User: The target is the small ribosomal subunit protein bS6m from Ogataea: MLYELAAIARVANPLAAHVEAKELATTLGKMIIRNNGVVREVIGLGLKPLPKIFKKAGERHFQGSHFVILFDSSSAVQREILRSLKNDPRVIRSFLTKVDDSKNYNAGSSVTRAIKAIKEHGYEKSIPL

The starting binder is a nanobody: DVQLQESGGGLVQAGGSLRLSCAASGSISDFLEMGWWRQAPGKEREFVARIFDREHIYLADSVKGRFTISIDSAENTLALQMNRLKPEDTAVYYCFAIDLERYWGQGTQVTVSS

In silico complex, binder last:
């Protein structure tokens, strides 16, 4: 099954705003691959202010580094990934969407479809500016 | 700013081999993913190969068994070894890299004569 995961990573050091986002994306990719999944695409959306102060792991956050990961996995693996993210203090928020049109995707076309989906399906509304 | 530069393209007879290289201005170890796309005249850009976290390789079905992707950390380059080339492999080959931002090279022409 094809899934889209939007994640907001904390920014511990403003001078290196994307370090924890890159570490998180790497960890997610390894988890997917080790569980017989496929990482189709990772799309950085940049450092953005949050619409309100978000709390996570005893910390308050007013901004975060946003990215999307497009991947294939079983529903069981996807749920395990979300459970792991819930406990990761680097993850301010995560949002998962199942993509129903998976038979039209392949590794080569996933980039174009993910960018189009971001523009058309309102990730901008769901991910704080 | 990251700059990517492809090299190794050219004219080759069908059944021959070419090795493409992609040099990066920054450390190649800083990328989550690197790979190759190609575009033939009058066609949409097509995925060829990619490597995630310098270890997990994905190949398009059309090139499996013929193409190999690798990273040379000492030379700070990404390589595409293309064997048993076919006229259908004729295209401009683009290197790409991702560190949450996406970077593209300018492309290198590969022409396979029958």
């Amino acid at each position: 099954m094809l899934y889209e995961l939007a994640a907001i990573a904390r920014v511990a050091n403003p001078l290196a705003a994307h370090v924890e986002a890159k570490e998180l994306a790497t960890t997610l990719g390894k988890m997917i691959i080790r569980n017989n999944g496929v990482v189709r695409e990772v799309i950085g959306l940049g450092l953005k202010p949050l619409p309100k102060i978000f709390k996570k792991a005893g910390e308050r956050h007013f901004q975060g580094s946003h990215f999307v990961i497009l991947f294939d996995s079983s529903s069981a693996v996807q749920r395990e990934i979300l459970r792991s993210l819930k406990n990761d203090p680097r993850v301010i928020r995560s949002f998962l969407t199942k993509v129903d049109d998976s038979k039209n995707y392949n590794a080569g076309s996933s980039v174009t479809r993910a960018i189009k989906a971001i523009k058309e399906h309102g990730y901008e509304k769901s991910i704080p500016l | 700013d990251v700059q990517l530069q492809e090299s190794g393209g050219g004219l080759v007879q069908a059944g021959g081999s070419l090795r493409l290289s992609c040099a990066a201005s920054g450390s190649i170890s800083d990328f989550l993913e690197m790979g190759w796309w190609r575009q033939a005249p009058g066609k949409e850009r097509e995925f060829v190969a990619r490597i995630f976290d310098r270890e997990h390789i994905y190949l398009a079905d059309s090139v499996k068994g013929r193409f190999t992707i690798s990273i040379d950390s000492a030379e700070n380059t990404l390589a595409l070894q293309m064997n048993r080339l076919k006229p259908e492999d004729t295209a401009v080959y683009y290197c790409f890299a991702i560190d949450l931002e996406r970077y593209w090279g300018q492309g290198t022409q590969v022409t396979v004569s029958s």

Where does it sit?

Advisor: It covers a target helix running through His18, Lys22, Ala25, Thr26, Gly29, Lys30, Ile33 and Arg34, and the neighbouring strand from Val38 to Gly44, with Phe67 close by. All structures and outcomes here are computed, and none has been checked by experiment. Numbering is sequential along each chain, without an antibody scheme. Each variant alters the baseline, the best binder so far.

User: What does Y58R + D99R do?

Advisor: The binder's Tyr58, in CDR2, rests on target Val38 and hydrogen-bonds to the Val39 backbone, while Asp99, in CDR3, grazes target Lys22. The predicted effect is strongly negative, leaving no reliable binding mode. Extra positive charge may be unwelcome on this lysine-rich surface.

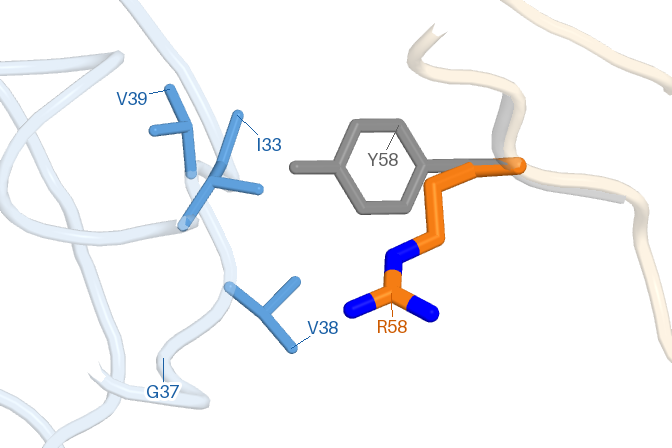
Y58R laid onto the baseline pose near target Val38 and Val39, with the old side chain gray, the new one orange and target residues blue. Each close-up shows one of several predicted models, with close polar atoms joined by dashes; some don't hold up in repeat predictions, and the text doesn't count them.

User: How about D53H + L100Q?

Advisor: Asp53 in CDR2 forms a salt bridge with target Lys30. Leu100 in CDR3 lies against target Ala21, Lys22 and Phe67, its backbone hydrogen-bonded to that of Gly44. Predicted affinity falls sharply, and the binder's position becomes uncertain. Losing an acid and putting an amide into a largely nonpolar pocket could each contribute.

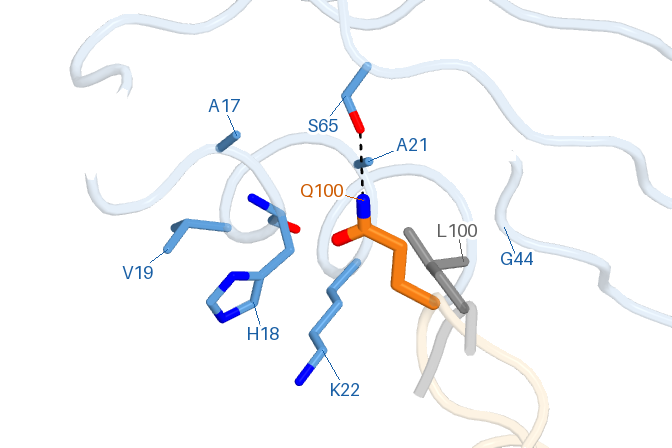
L100Q beside target Ala21, Lys22 and Gly44.

User: And Y58L + L100S?

Advisor: These replace the ring on target Val38 and the leucine reaching Phe67. The modelled interface deteriorates badly, with no dependable pose. Serine is probably too small and polar for the pocket, though the pair cannot be separated here.

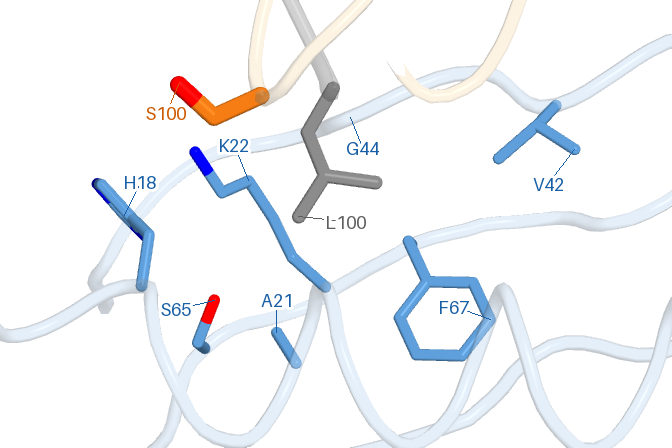
L100S overlaid on the baseline pose near target Ala21, Lys22 and Phe67.

User: What happens with F52K + Y58K?

Advisor: Phe52 in CDR2 covers target Gly29, Ile33 and Val39, next to Tyr58 on Val38. This variant is expected to be a much weaker binder and cannot be placed reliably. Lysines are likely poor substitutes for rings over such a hydrophobic patch.

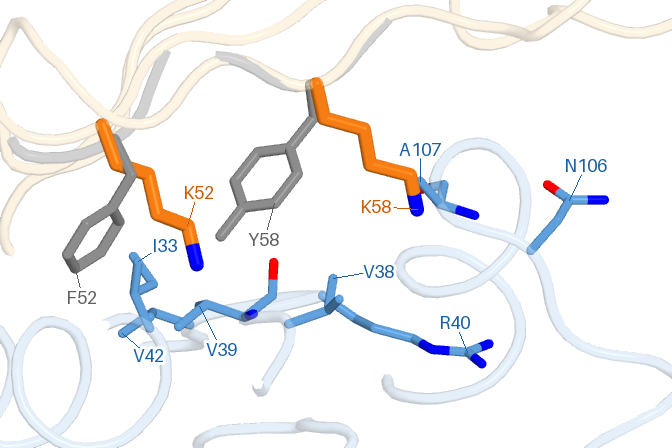
F52K + Y58K overlaid on the baseline pose near target Ile33, Val38 and Val39.

User: What about R50N + L100K?

Advisor: Arg50 in CDR2 hydrogen-bonds to the target's Val39 backbone and leans on Arg40, while Leu100 occupies the Phe67 pocket. Predicted affinity drops steeply, and no convincing complex emerges. One plausible cost is burying a positive charge beside target Lys22.

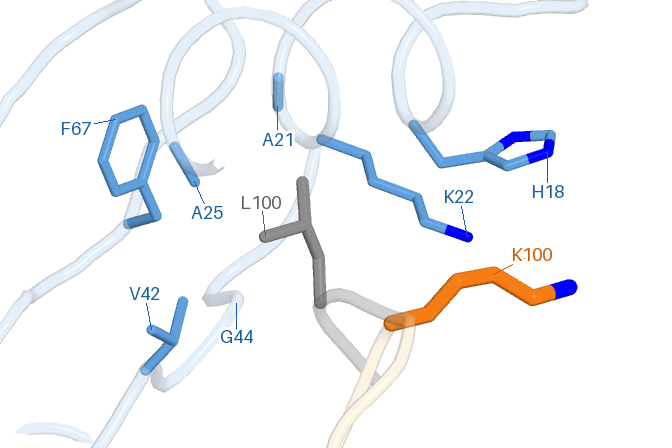
L100K among target Ala21, Lys22 and Phe67.

User: Does L32T + R102N make a difference?

Advisor: Leu32 in CDR1 touches target Ala25 and Thr26, and Arg102 in CDR3 pairs with target Glu41. The predicted effect is heavily negative, with the pose unresolved. Shorter polar residues presumably sacrifice both helix packing and the charge pair.

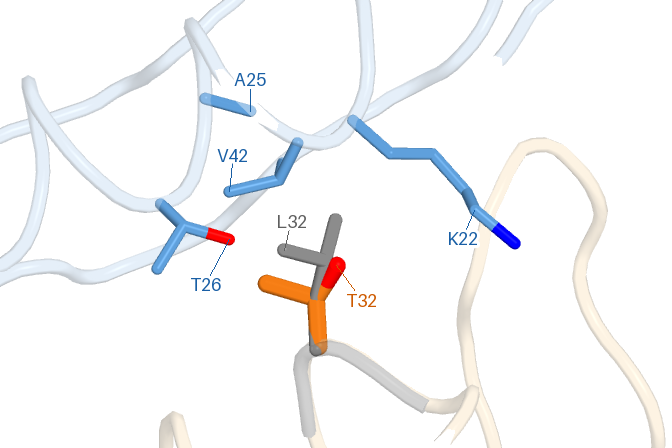
L32T overlaid on the baseline pose beside target Ala25 and Thr26.

User: How does D99Y + L100Y fare?

Advisor: Asp99 only brushes target Lys22, while Leu100 sits between Ala21, Lys22 and Phe67. The modelled interface deteriorates severely, leaving no trustworthy contacts to read. Burying a hydroxyl or removing the acid near Lys22 might be responsible.

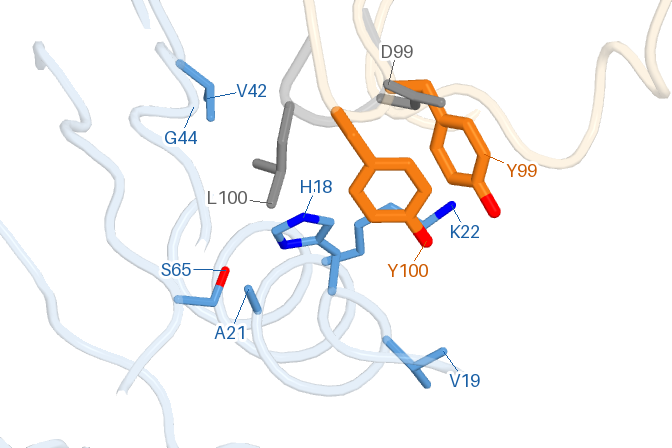
D99Y + L100Y overlaid on the baseline pose near target His18, Lys22 and Gly44.

User: And D53S + H56Y?

Advisor: Asp53 holds the salt bridge to target Lys30, and His56, also in CDR2, touches Ile33. The modelled interface improves, and this becomes the baseline. Tyr56 keeps the Ile33 contact and adds a hydrogen bond to target Arg34, plausibly through its longer reach. Ser53 only skims Thr26 and Lys30, but the binder's Glu55 takes over the salt bridge. Binder Tyr58 gains contact with Ile33, while Arg102 loses its bridge to Glu41.

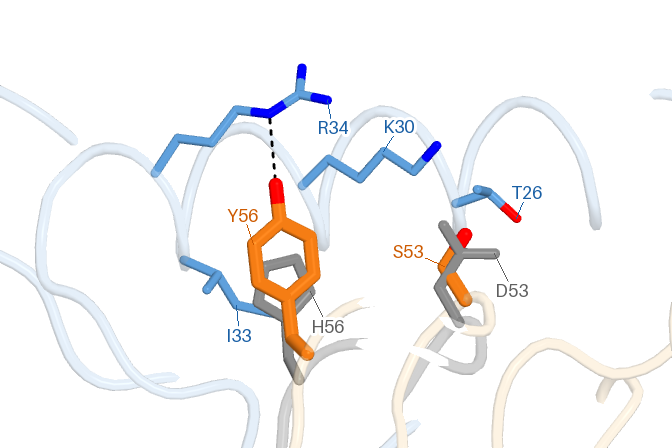
D53S + H56Y near target Thr26, Lys30, Ile33 and Arg34.

User: From there, what does E55Q + Y56R do?

Advisor: Glu55 pairs with target Lys30, and Tyr56 engages Ile33 and Arg34. Predicted affinity falls a long way, and the docking becomes unreliable. Neutralizing the acid and adding an arginine likely turns attraction to these basic residues into repulsion.

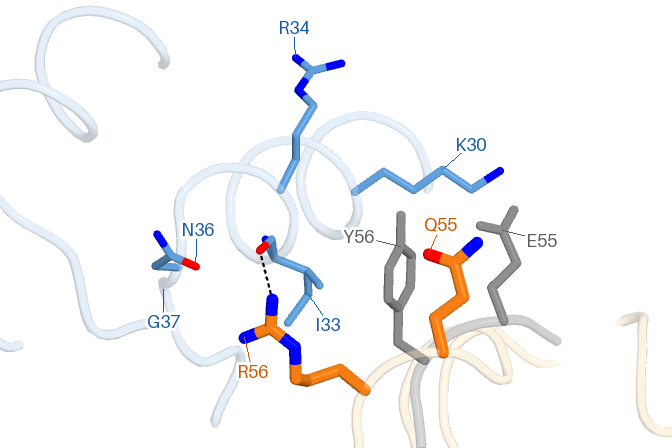
E55Q + Y56R facing target Lys30, Ile33 and Arg34.

User: What about D30A + R50K?

Advisor: Asp30 in CDR1 makes a backbone hydrogen bond to target Lys22, and Arg50 bonds to the Val39 backbone. The predicted effect is negative. Lys50 preserves its bond, but Ala30 hardly reaches Lys22, so the loss may lie in CDR1, although neither change is tested alone.

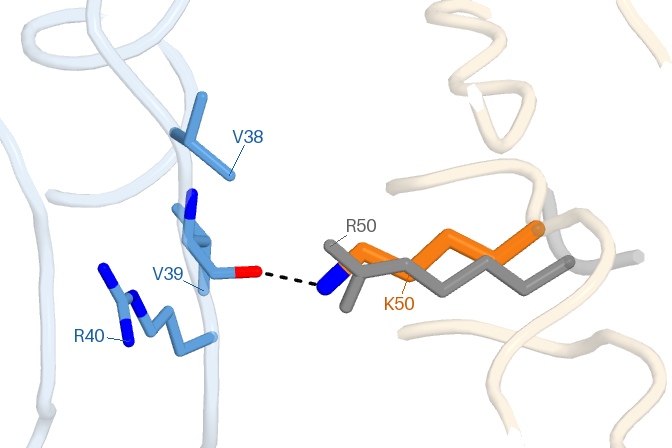
R50K beside target Val38, Val39 and Arg40.

User: And D30H + Y58E + D99S?

Advisor: Asp30 and Asp99 both lie by target Lys22, and Tyr58 rests on Ile33. A far weaker binder is expected, with no settled pose. The variant removes acids near a lysine and puts one beside a hydrophobic patch, and either could hurt.

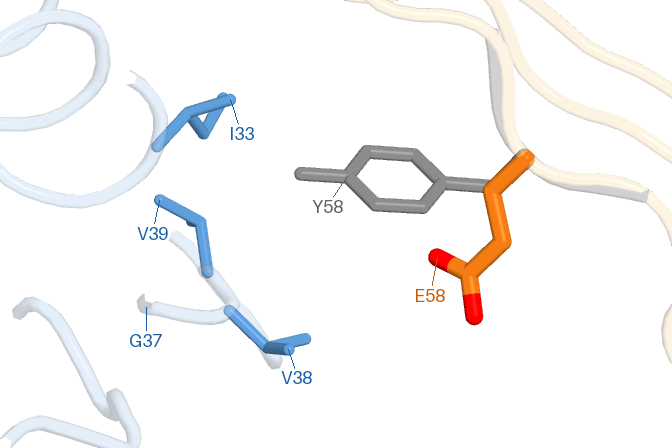
Y58E overlaid on the baseline pose near target Ile33, Val38 and Val39.

User: What comes of E33I + R50E?

Advisor: The binder's Glu33, in CDR1, has no lasting target contact, while Arg50 bonds to the target's Val39 backbone. Predicted affinity rises, and both changes are carried forward. Binder Ile33 lightly touches target Val39 and Val42, and Glu50 grazes Val38 and Val39. Binder Phe52 gains packing on Lys30 and Val39, Leu32 trades Ala25 for Lys22, and Tyr58 leaves target Ile33. A nonpolar residue may suit the valines better than an acid, but these light contacts explain the gain only partly.

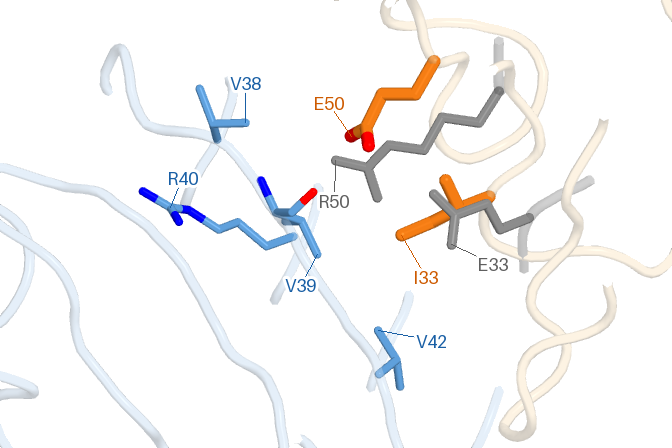
E33I + R50E near target Val38, Val39, Arg40 and Val42.

User: How about R54G + Y58L + L100F?

Advisor: Arg54 in CDR2 makes no steady contact, Tyr58 rests on target Val38, and Leu100 touches His18 and Lys22 while bonding to the Gly44 backbone. This is expected to be a stronger binder and becomes the baseline. The pose shifts, and Phe100 keeps the backbone bond while nestling among target His18, Ala21, Lys22, Ala25, Val42, Gly44 and Phe67. Gly54 stays clear and Leu58 just brushes Val38. Binder Leu32 regains Ala25, and framework Trp37 meets target Val111.

Fuller pocket packing is the likeliest reason, though nothing isolates it. That Y58L is tolerated here also points to serine as the trouble in Y58L + L100S.

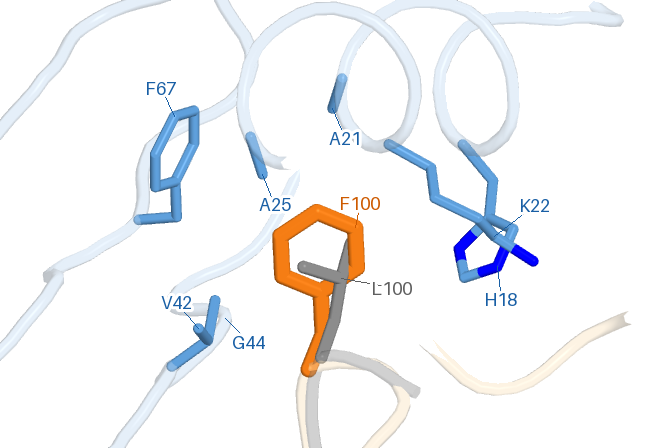
L100F among target His18, Ala21, Ala25, Val42 and Phe67, with the old binder laid onto the new pose.

User: What does F52T + Y56Q + D99R do?

Advisor: Phe52 now spans target Thr26, Gly29, Lys30, Ile33 and Val39. Tyr56 lies on Lys30 and Ile33 and bonds to Arg34, while Asp99 bonds to His18 and forms a salt bridge with Lys22. The modelled interface deteriorates drastically, and no credible pose remains. Stripping both rings and reversing the charge facing Lys22 are all plausible causes.

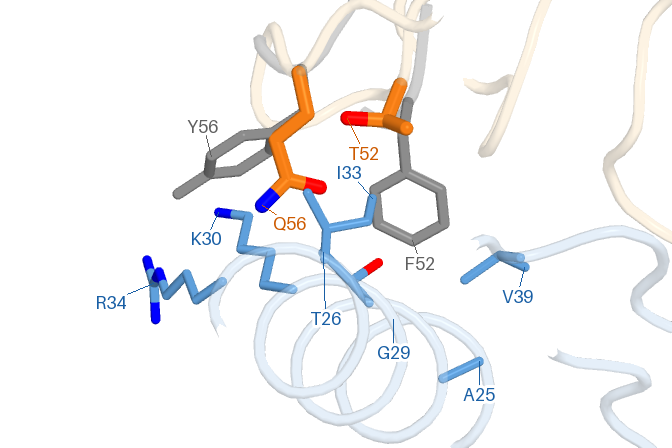
F52T + Y56Q overlaid on the baseline pose near target Gly29, Lys30, Ile33 and Arg34.

User: And L32N + F52V?

Advisor: Leu32 contacts target Lys22, Ala25, Thr26 and Val42, and Phe52 stretches from the helix to Val39. Predicted affinity falls. In a shifted pose, Asn32 hydrogen-bonds to Thr26 but loses Ala25 and Val42, and Val52 retains only Gly29, Lys30 and Ile33. Binder Phe47 and Glu50 pick up strand contacts, yet the Glu55 salt bridge, the Tyr56 hydrogen bond and the Trp37 contact disappear. The new polar bonds apparently cannot repay those losses.

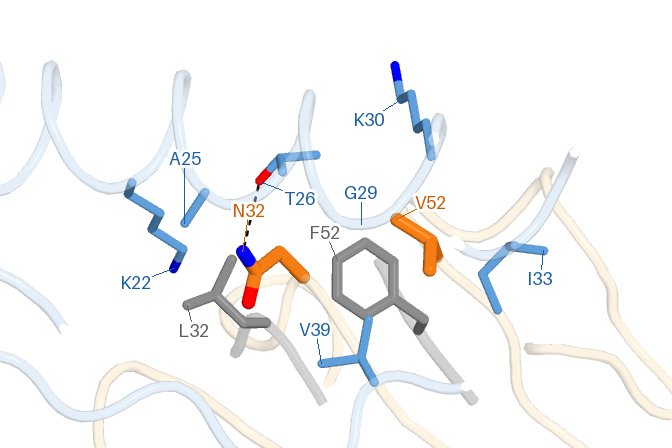
L32N + F52V against target Lys22, Ala25, Thr26, Gly29 and Ile33.

User: What about D30W + Y56A?

Advisor: Asp30 bonds through its backbone to target Lys22, and Tyr56 reaches Lys30, Ile33 and Arg34. The predicted effect is strongly negative. Trp30 keeps its bond and adds packing on His18 and Lys22, but Ala56 touches only Ile33. The pose moves, separating binder Trp37 from Val111 and binder Ile98 from Glu41. Losing the tyrosine probably matters, though losing the acid may too.

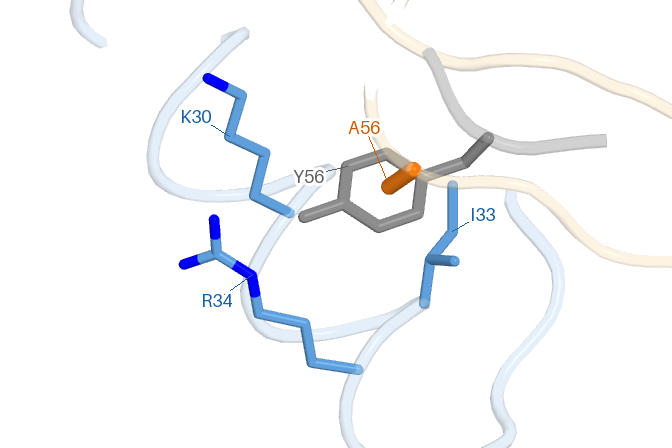
Y56A beside target Lys30, Ile33 and Arg34.

User: How does F52V + I98Y turn out?

Advisor: Phe52 covers the patch around target Gly29 and Ile33, and Ile98 in CDR3 lies on target Glu41 and Val42. A much weaker binder is expected, and its placement is uncertain. Val52 still allowed a pose alongside Asn32, so a bulky Tyr98 may add crowding against the strand.

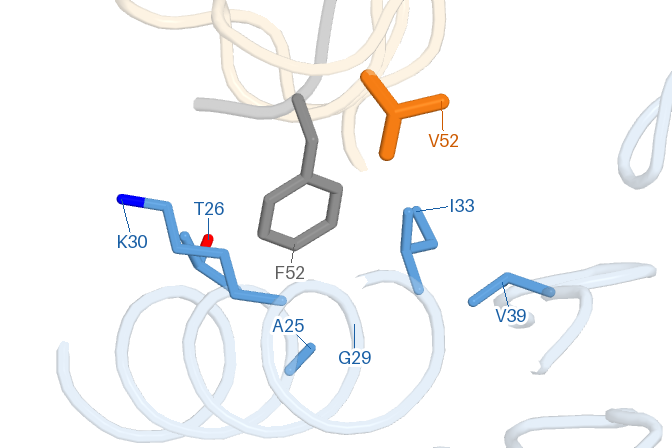
F52V near target Gly29, Ile33 and Val39.

User: And F52Q + Y103T?

Advisor: Phe52 links the target's helix and strand, while Tyr103 in CDR3 has no persistent contact. Predicted affinity falls sharply. The binder slides, with Gln52 touching Ile33 and Val38 and bonding to the Val39 backbone, and Thr103 still away from the target. Binder Leu32 moves from Lys22 and Ala25 to Gly29 and Ile33, Ser53 meets Ile33, and Asp30 loses its Lys22 bond. The ring at 52 probably helps hold the binder in register, though an indirect role for Tyr103 remains possible.

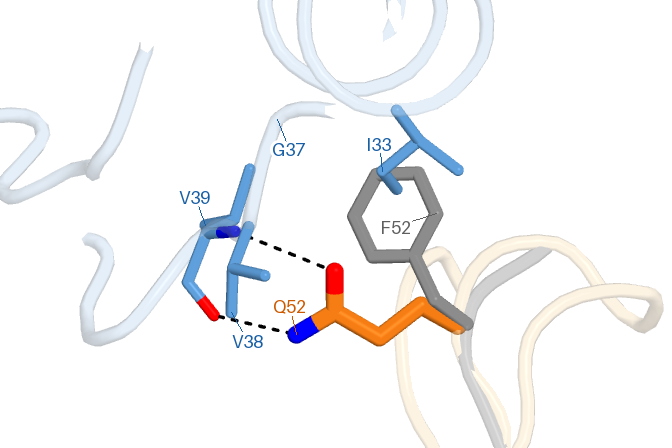
F52Q near target Ile33, Val38 and Val39, with the old binder laid onto the new pose.

User: Which design is best overall?

Advisor: The one carrying E33I + R50E + D53S + R54G + H56Y + Y58L + L100F: DVQLQESGGGLVQAGGSLRLSCAASGSISDFLIMGWWRQAPGKEREFVAEIFSGEYILLADSVKGRFTISIDSAENTLALQMNRLKPEDTAVYYCFAIDFERYWGQGTQVTVSS

It has a confidently modelled interface and is expected to be a far stronger binder than the start.

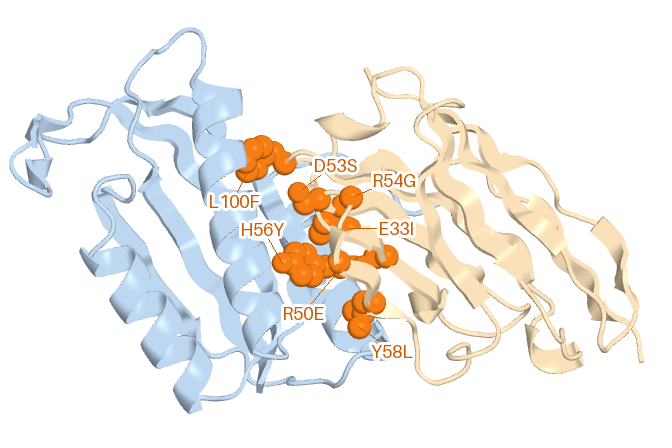
The final complex, with the target pale blue, the binder pale orange and side chains that differ from the start as orange spheres.

User: What does this target want from a binder?

Advisor: The predictions favor a hydrophobic centre with matched charges around it, although the changes always come in groups, so individual roles are inferred. On the binder, that means Phe100 in the pocket by target Ala21 and Phe67, Phe52 over Gly29 and Ile33, and Leu32 on Ala25 and Thr26. Binder Ile33, Ile98 and Trp37 add nonpolar contact with target Val39, Val42 and Val111 respectively.

At the rim, they favor Tyr56 reaching target Arg34, acids at 55 and 99 facing Lys30 and Lys22, and Arg102 paired with Glu41. Backbone hydrogen bonds from binder Asp30 to Lys22 and from Phe100 to Gly44 complete the fit. They disfavor smaller or polar replacements at 32 and 52, hydroxyl, amide or charged groups at 100, loss of the ring at 56, and added positive charge facing the basic helix.